Swaps at the interface of a 77-residue minibinder and a GmrSD restriction endonuclease domain-containing protein

The target is a GmrSD restriction endonuclease domain-containing protein from Bacteroidales.

Target sequence: MKELFSKNDRDGFYSWSGLRCFLYEYELHLQDNANSKVTWEDFNKRKKEDTIEHIYPQSANDIYWKKRFGHLKPTERRLYLNSLGNLLLLSRSKNSKLQNYDFDKKKCLKSKEGKDIGYYNGSYSEIEVAKESEWTTERIKERGLSMLQFMEERWKFKFKDWEIEKEEIQFPRK
Starting binder sequence: GEEEDEEEEEEDEEELMEVLREVDLSEMTEEELREYLEKKGLSEKVIRNVLDFYRVLRLIKENGFFGLLFFFEEEEQ

In silico complex, binder last:
Amino acid sequence: MKELFSKNDRDGFYSWSGLRCFLYEYELHLQDNANSKVTWEDFNKRKKEDTIEHIYPQSANDIYWKKRFGHLKPTERRLYLNSLGNLLLLSRSKNSKLQNYDFDKKKCLKSKEGKDIGYYNGSYSEIEVAKESEWTTERIKERGLSMLQFMEERWKFKFKDWEIEKEEIQFPRK
Amino acid sequence: GEEEDEEEEEEDEEELMEVLREVDLSEMTEEELREYLEKKGLSEKVIRNVLDFYRVLRLIKENGFFGLLFFFEEEEQ
């Protein structure tokens, strides 16, 4: 039971069997359609075409990522990599084009014809991410918190006191 | 059996989403949830996926999101 989030679990939220369903529910929430009839048919049509994007990528070789995450221990980088706030539904086609690019390219990539093919021209989840000027550990934590607040509201499942959570991050207790 | 496997997987995911839309997880224990799901006649695969979803929420509740992210490994350190 605890193995999903233990120090030996390398995949964190990425290995969560409910991740795709959750990310789709989050997308509907951003569209203001939480009780919408947007159907499982729509989700299912995208199912084989959608992949899970790591915004901070698995192969983070670009200097952009090294500057922002390179000072962290490898275990810390892996936790951020697979944190809920770093995970995004993305079409397989777009994912293959964005790969491990720096964040600015992931947001703004254009085709030869000048068409936006990055996050700016995407789902509401992609547009939410694209509003950030840069992608950092703080942005991952902030998005993760927003997603957890949605979880509480959506499934009426209360988590810890958020003020205590903030203190535990900044000043871990013994 | 690839077509049959894909069709069953689609139905399982559809059922998962429908259950997650209907259920009030705050009011159920894991055992109550399992009994509810079995009574609905859901496949064992769907039941496991719903219970896994529930267990993730419970782990977050018990340990905090950031505790899971950074400090869940306090046993030896």
């Amino acid at each position: 039971m605890k193995e999903l989030f233990s120090k030996n679990d390398r995949d964190g939220f990425y290995s969560w069997s409910g991740l795709r369903c959750f990310l789709y529910e989050y997308e509907l929430h951003l569209q203001d359609n939480a009780n919408s009839k947007v159907t499982w048919e729509d989700f299912n049509k995208r199912k084989k075409e959608d992949t899970i994007e790591h915004i901070y990528p698995q192969s983070a070789n670009d200097i952009y990522w090294k500057k922002r995450f390179g000072h962290l221990k490898p275990t810390e980088r892996r936790l951020y990599l697979n944190s809920l706030g770093n995970l995004l539904l993305l079409s397989r086609s777009k994912n293959s084009k964005l790969q491990n690019y720096d964040f600015d390219k992931k947001k703004c990539l254009k085709s030869k014809e000048g068409k936006d093919i990055g996050y700016y021209n995407g789902s509401y989840s992609e547009i939410e991410v694209a509003k950030e000027s840069e992608w950092t550990t703080e942005r991952i934590k902030e998005r993760g918190l927003s997603m957890l607040q949605f979880m509480e509201e959506r499934w009426k499942f209360k988590f810890k006191d958020w003020e205590i959570e903030k203190e535990e991050i900044q000043f871990p207790r013994k | 059996g690839e077509e049959e496997d894909e069709e069953e997987e689609e139905e399982d995911e559809e059922e998962l989403m429908e259950v997650l839309r209907e259920v009030d997880l705050s009011e159920m224990t894991e055992e109550e949830l399992r009994e509810y799901l079995e009574k609905k006649g859901l496949s064992e695969k769907v039941i496991r996926n719903v219970l896994d979803f529930y267990r993730v929420l419970r782990l977050i509740k018990e340990n905090g999101f950031f505790g899971l992210l950074f400090f869940f490994e306090e046993e030896e350190q």

Every structure and every binding outcome described here comes from a structure prediction model, not from a laboratory measurement.

1. Step 1 makes two swaps in the starting design, which serves as the first parent: E13->Y, in the loop before the binder's first helix, and Y54->V, in its third helix. In the parent, binder E13 forms a salt bridge with target K47, and binder Y54 packs against target F157. The pair is predicted to weaken binding, so the parent stays. The model does not place this variant reliably, so its contacts cannot be read. One likely factor is that tyrosine lacks the negative charge E13 offers K47, but the two swaps are not separated.

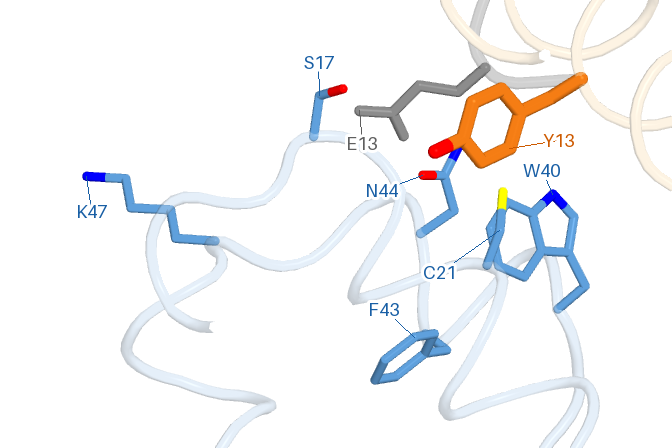
Close-up of E13->Y, with the old side chain in gray, the new one in orange and target residues including C21, W40, N44 and K47 in blue. Each close-up shows one of several predicted models, with close polar atoms joined by dashes; a bond that most other predictions lack is treated as absent in the text.

2. Step 2 combines E6->D in the binder's N-terminal loop, N49->S in helix 3 and F66->E in helix 4. The parent's E6 pairs with target K48, N49 only grazes S17, and F66 packs on K141, E165 and I169, with its backbone hydrogen-bonded to E165. Together the swaps are predicted to be neutral, and the parent is kept. The binder shifts: D6 and E66 hold no lasting contact, while V56 reaches M151, I60 trades F159 for E152, and L69 touches K141. These new contacts may offset the lost ones.

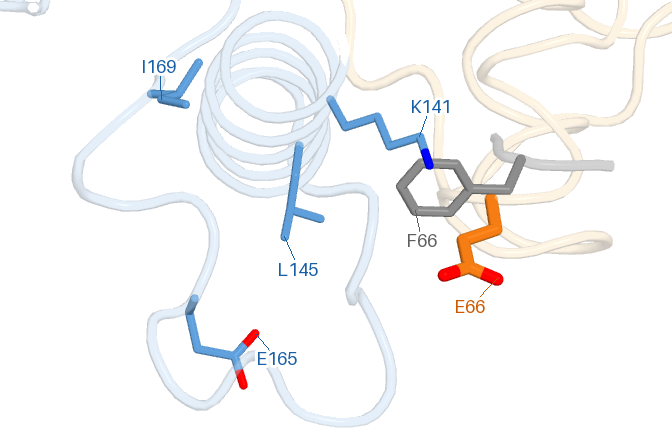
Close-up of F66->E, with target residues K141, L145, E165 and I169.

3. Step 3 is a single swap, M17->A, in the binder's first helix. The parent's M17 packs on target C21, Y24 and W40. Computed binding stays level, and the parent does not change. A17 keeps only W40, as its small side chain would suggest. Elsewhere, L59 gains M1, K61 gains F159 and L69 gains Y80, while F70 loses Y80 and K141. The contacts do not clearly explain why the trimmed side chain costs so little.

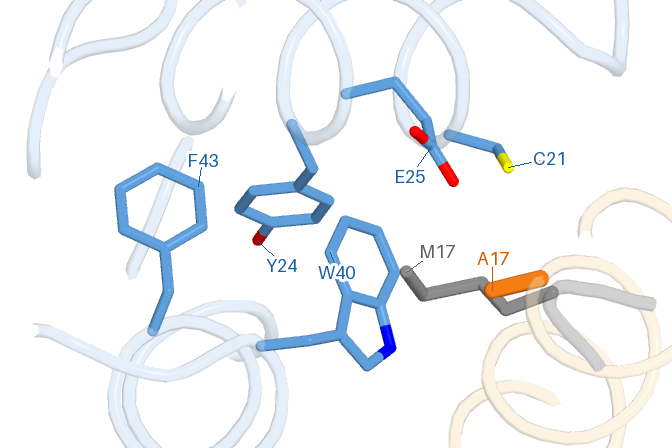
Close-up of M17->A, with target residues C21, Y24, E25, W40 and F43.

4. Step 4 brings L20->E in helix 1, D52->R in helix 3 and E73->F in the C-terminal loop. The parent's L20 packs on target W155 and its backbone hydrogen-bonds to the same residue; D52 hydrogen-bonds to S17; E73 touches nothing steadily. The trio is predicted to weaken binding greatly, and the parent stays. No dependable pose emerges. Putting a charge where L20 meets the aromatic W155 is a plausible cause, but D52->R reverses a charge at the same time, so the blame cannot be assigned.

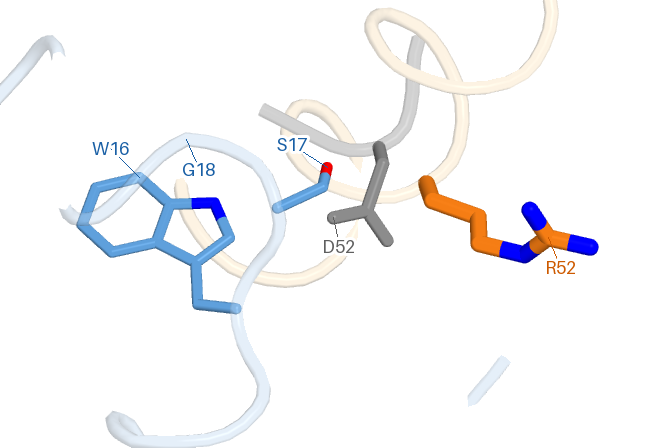
Close-up of D52->R, laid onto the earlier design's pose, with target residues W16, S17 and G18.

5. Step 5 changes one residue, F53->L, in the binder's third helix. The parent's F53 sits against target W16, G18 and W155. The swap is predicted to destabilize the complex, and the parent carries on. The variant's position is too uncertain to list contacts. Leucine is nonpolar too, so the likely loss is phenylalanine's larger aromatic surface beside two tryptophans.

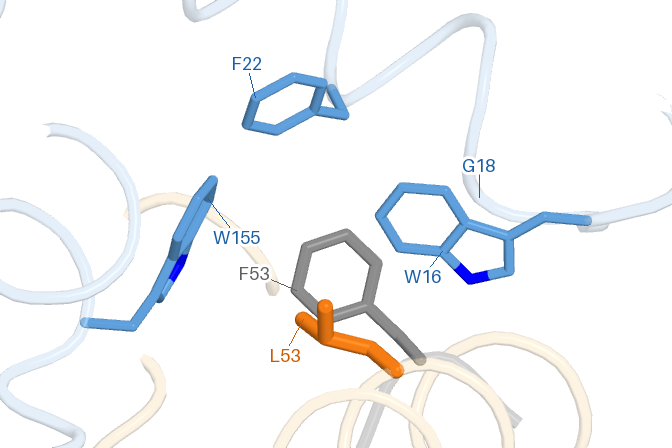
Close-up of F53->L, laid onto the earlier design's pose, with target residues W16, G18, F22 and W155.

6. Step 6 returns to helix 1 with M17->V. As before, the parent's M17 touches target C21, Y24 and W40. The swap is predicted to be neutral, leaving the parent in place. V17 keeps C21 and W40 but gives up Y24; K61 gains F159, and F70 loses K141. Valine, like alanine in step 3, is nonpolar, which probably suits the contact with W40 that both retain.

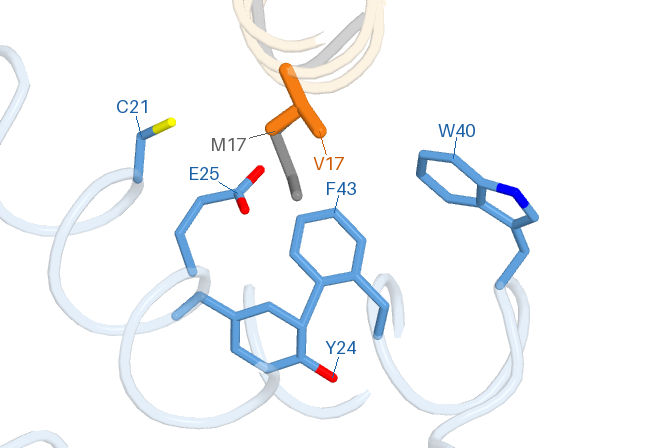
Close-up of M17->V, with target residues C21, Y24, E25, W40 and F43.

7. Step 7 swaps R55->L in helix 3. The parent's R55 packs on target M1 and makes no salt bridge. Predicted binding is essentially unchanged, and the parent remains. L55 still packs on M1, and nearby F53 picks up F22. Since the arginine's charge has no partner here, replacing it with a nonpolar side chain probably gives up little.

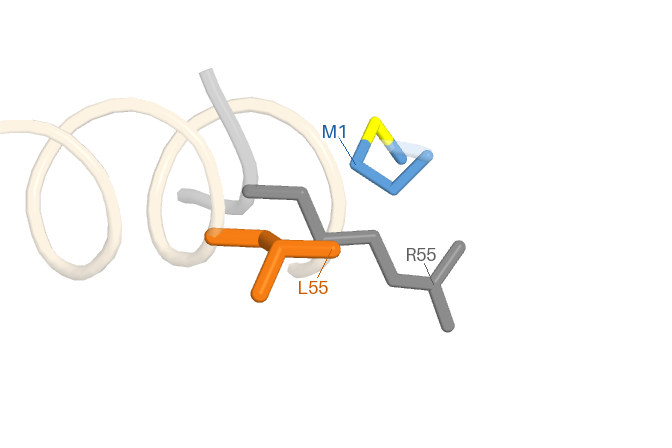
Close-up of R55->L, with target residue M1.

8. Step 8 swaps F72->L in the binder's C-terminal loop. In the parent, F72 has no steady contact with the target. The change is predicted to be neutral, so the parent is retained. The pose moves, L72 now packs on target L79, and F71 reaches F5. Both are nonpolar contacts of a reasonable kind, yet they bring no computed gain, and the contacts do not show why.

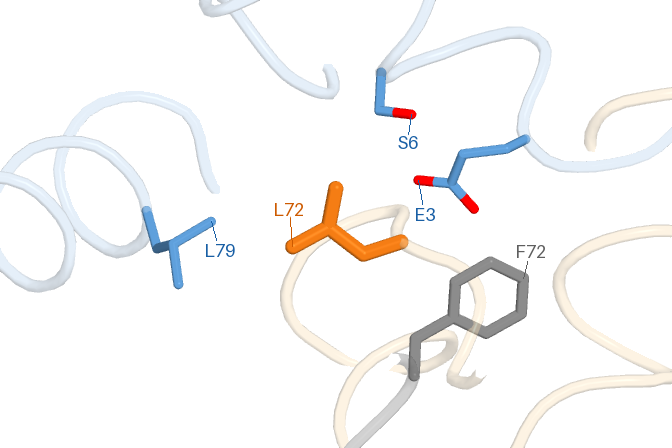
Close-up of F72->L, with the old binder laid onto the new pose and target residues E3, S6 and L79.

9. Step 9 joins E14->I in helix 1 with D52->Y and K61->V in helix 3. The parent's E14 packs on target W40, D52 hydrogen-bonds to S17, and K61 packs on F157. As a set, the swaps are predicted to make no real difference, and the parent stands. In a shifted pose, I14 rests on N44, Y52 merely skims E3, W16 and S17, and V61 keeps F157. The L20 backbone hydrogen-bonds to R154 and F53 gains F22, while F65 loses L148 and F70 loses Y80. Gains and losses may roughly cancel.

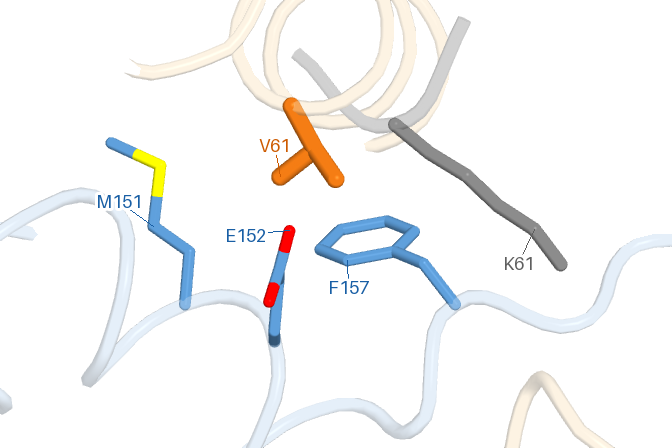
Close-up of K61->V, with the old binder laid onto the new pose and target residues M151, E152 and F157.

10. Step 10 swaps N63->Y, at the end of helix 3. The parent's N63 makes no steady contact with the target. The swap is predicted to be neutral, and the parent continues. Y63 finds no partner either, although F53 gains F22 and F66 gains E168. A larger aromatic side chain probably adds little where the target is out of reach.

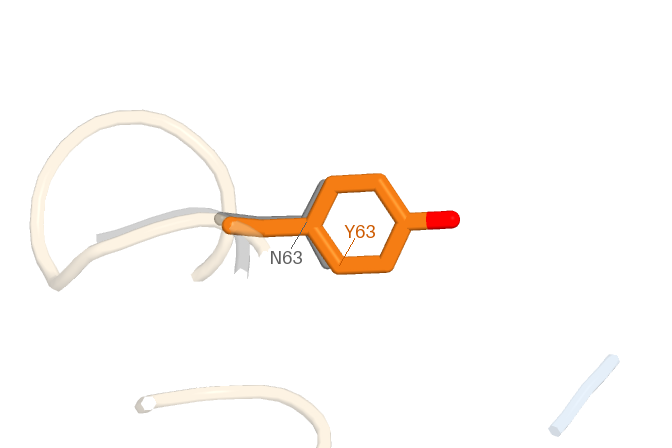
Close-up of N63->Y, where no target residue is close enough to be drawn.

11. Step 11 pairs E11->Y in the N-terminal loop with L20->Y in helix 1. The parent's E11 has no steady target contact, whereas L20 packs on target W155 and hydrogen-bonds to it through its backbone. Computed binding goes down, and the parent is unchanged. The model gives no trustworthy placement. Tyrosine's bulk and hydroxyl may fit poorly where leucine sits, though E11->Y cannot be excluded as a contributor.

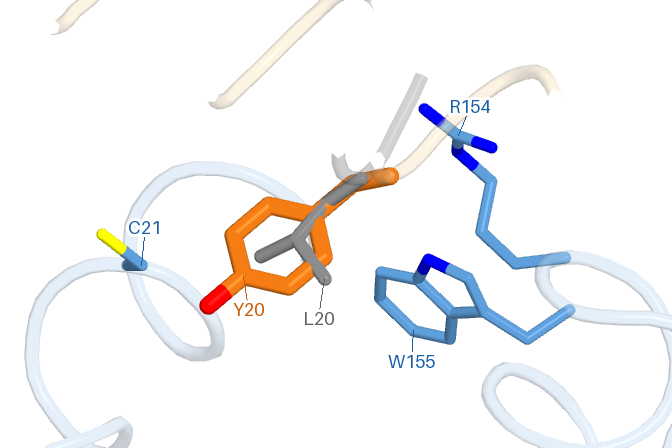
Close-up of L20->Y, with target residues C21, R154 and W155.

12. Step 12 makes one conservative swap, E13->D, in the loop before helix 1. The parent's E13 pairs with target K47. The swap is predicted to strengthen binding, and this design becomes the new parent. As the pose shifts, D13 forms a salt bridge with R20 and packs on W40. The E10 backbone hydrogen-bonds to N44, E14 hydrogen-bonds to W40, and K61 adds F159. Aspartate keeps the negative charge on a shorter side chain, which probably suits the new pairing with R20.

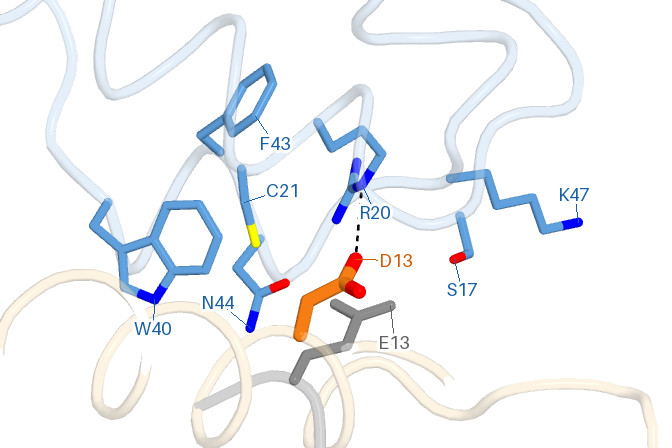
Close-up of E13->D, with target residues including S17, R20, W40, N44 and K47.

13. Step 13 applies L16->I and L20->Q in helix 1 and L69->W in helix 4 to the new parent. There, L16 packs on target C21, L20's backbone hydrogen-bonds to W155, and L69 packs on K141 and G144. The trio is predicted to be strongly deleterious, so the parent from step 12 stays. No reliable pose is available. Glutamine's polar side chain may suit the W155 region poorly, but the test does not separate it from the other two swaps.

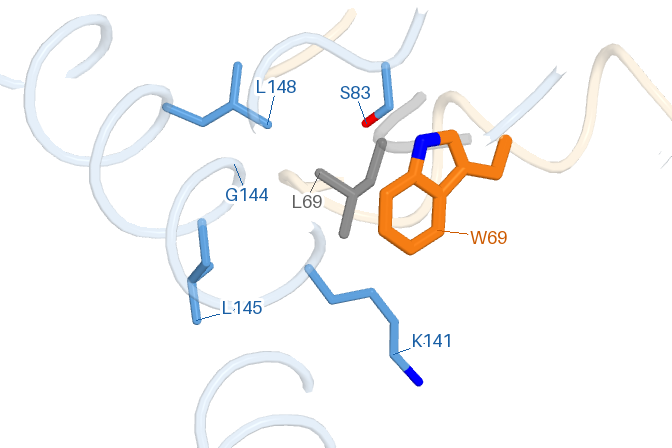
Close-up of L69->W, laid onto the earlier design's pose, with target residues S83, K141, G144, L145 and L148.

14. Step 14 sets E14->D and L16->M in helix 1 beside F53->H in helix 3. In the parent, E14 hydrogen-bonds to target W40, L16 packs on C21, and F53 packs on W16, G18, F22 and W155. Computed binding drops sharply, and the parent holds. The variant cannot be placed with confidence. Histidine is more polar and smaller than phenylalanine, a likely handicap among these aromatic residues, but its share of the loss is unknown.

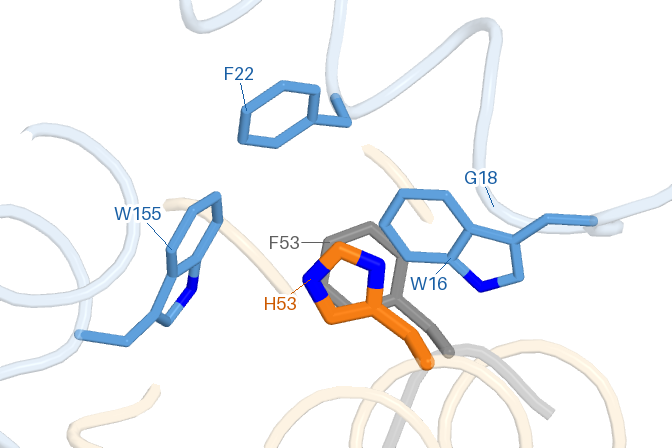
Close-up of F53->H, with target residues W16, G18, F22 and W155.

15. Step 15 combines E10->F in the N-terminal loop, K61->E in helix 3 and F70->L in helix 4. The parent's E10 packs on target N44 and K45 and hydrogen-bonds to N44 through its backbone; K61 packs on F157 and F159; F70 packs on Y80. The set is predicted to be beneficial and becomes the parent. F10 now covers R20, N44, K45 and R46, E61 keeps both phenylalanines, and L70 has no lasting contact. I60 gains L148 while Y54 loses F157. F10's larger nonpolar surface may help, but no single swap can claim the gain.

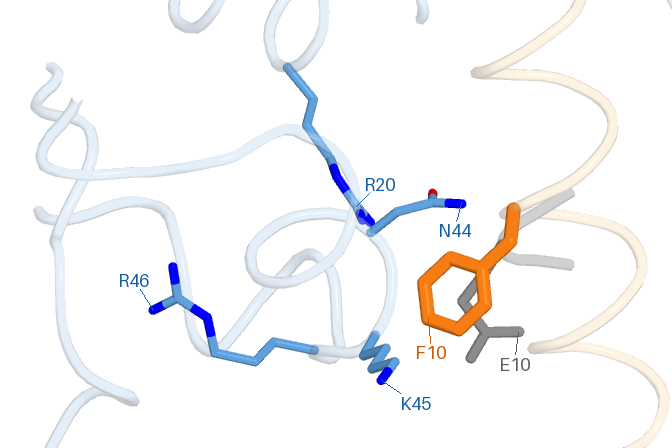
Close-up of E10->F, with target residues R20, N44, K45 and R46.

16. Step 16 tests L69->Y alone, in helix 4. In the current parent, L69 packs on target L79. The swap is predicted to stabilize the complex, and it is carried forward as the parent. Y69 keeps L79 and adds K141, while L59 loses M1. Tyrosine's larger side chain probably accounts for the extra contact.

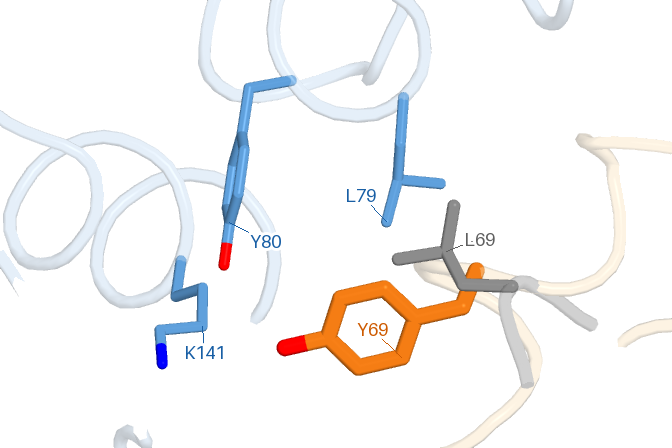
Close-up of L69->Y, with target residues L79, Y80 and K141.

17. Step 17 swaps F65->V in helix 4 and E75->K in the C-terminal loop. The parent's F65 packs on target L145, E165 and I169, with a backbone hydrogen bond to E165; E75 has no steady contact. Computed binding goes up, and the pair enters the parent. V65 packs on L145, L148, F159 and W162, and its backbone hydrogen-bonds with K160's backbone. The E62 backbone also bonds to K160, and F66 gains I164. The smaller valine may allow a closer fit, though K75, which still touches nothing, was not tested separately.

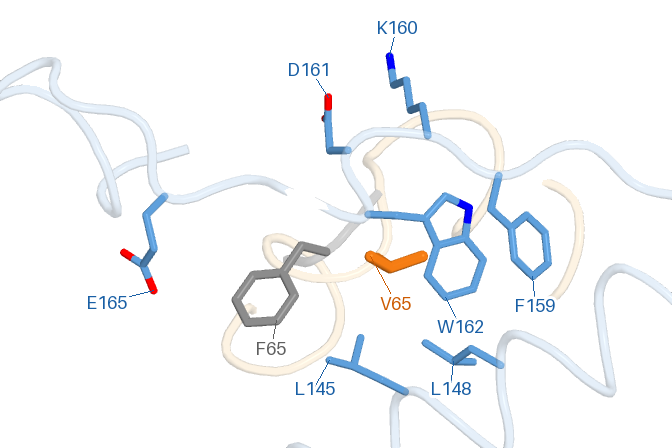
Close-up of F65->V, with target residues including L145, L148, F159, K160 and W162.

18. Step 18 swaps F53->K in helix 3. The parent's F53 packs on target W16, G18 and W155. The change is predicted to weaken binding by a large margin, so the parent from step 17 remains. No dependable pose is found. Lysine brings a positive charge and lacks the nonpolar ring, a probable mismatch with the two tryptophans.

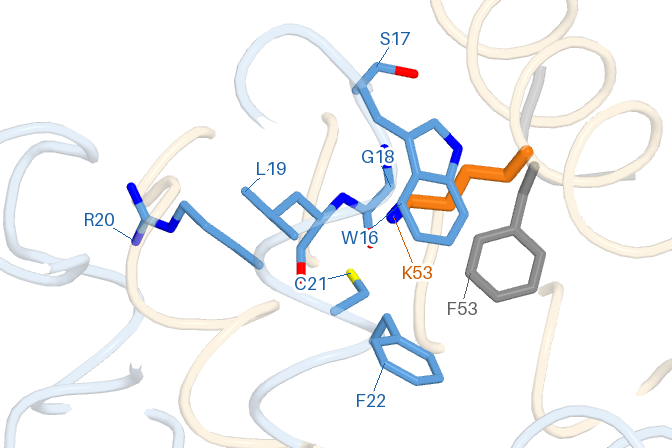
Close-up of F53->K, laid onto the earlier design's pose, with target residues including W16, S17, G18 and F22.

The overall best is therefore the parent from step 17. It carries E10->F, E13->D, K61->E, F65->V, L69->Y, F70->L and E75->K, and is predicted to bind far more strongly than the start, with a confidently modelled interface.

Final binder sequence: GEEEDEEEEFEDDEELMEVLREVDLSEMTEEELREYLEKKGLSEKVIRNVLDFYRVLRLIEENGVFGLYLFFEEKEQ

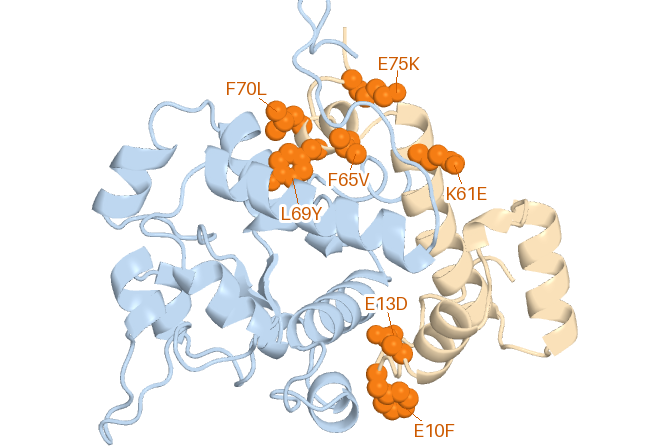
The whole final complex, with the target in pale blue, the binder in pale orange and the side chains that differ from the start as orange spheres.

What this target wants from a binder, as far as the predictions show, begins with a large nonpolar aromatic at position 53, against target W16, G18 and W155. Leucine and lysine each fail there alone, and histidine fails in company. Position 20, beside W155, favors leucine: glutamate, glutamine and tyrosine all appear in losing sets, though never alone. At position 13 the predictions favor a short acid near W40 and N44. Its R20 salt bridge appears when the swap is made but is not among the final contacts, so the charge pairing is a tentative explanation.

Position 17 tolerates smaller nonpolar side chains. On helix 4, tyrosine at 69 is favored near K141, but tryptophan appears there in a losing set, so bigger is not simply better. Valine at 65 looks suited to the pocket of L145, L148, F159 and W162, with the doubt that it arrived with E75->K. The benefit of F10 is equally unisolated, and its contacts are absent from the final interface. The predictions advise against polar or charged replacements at 53 and, more tentatively, at 20, and they show little return from enlarging a residue such as N63 that does not reach the target.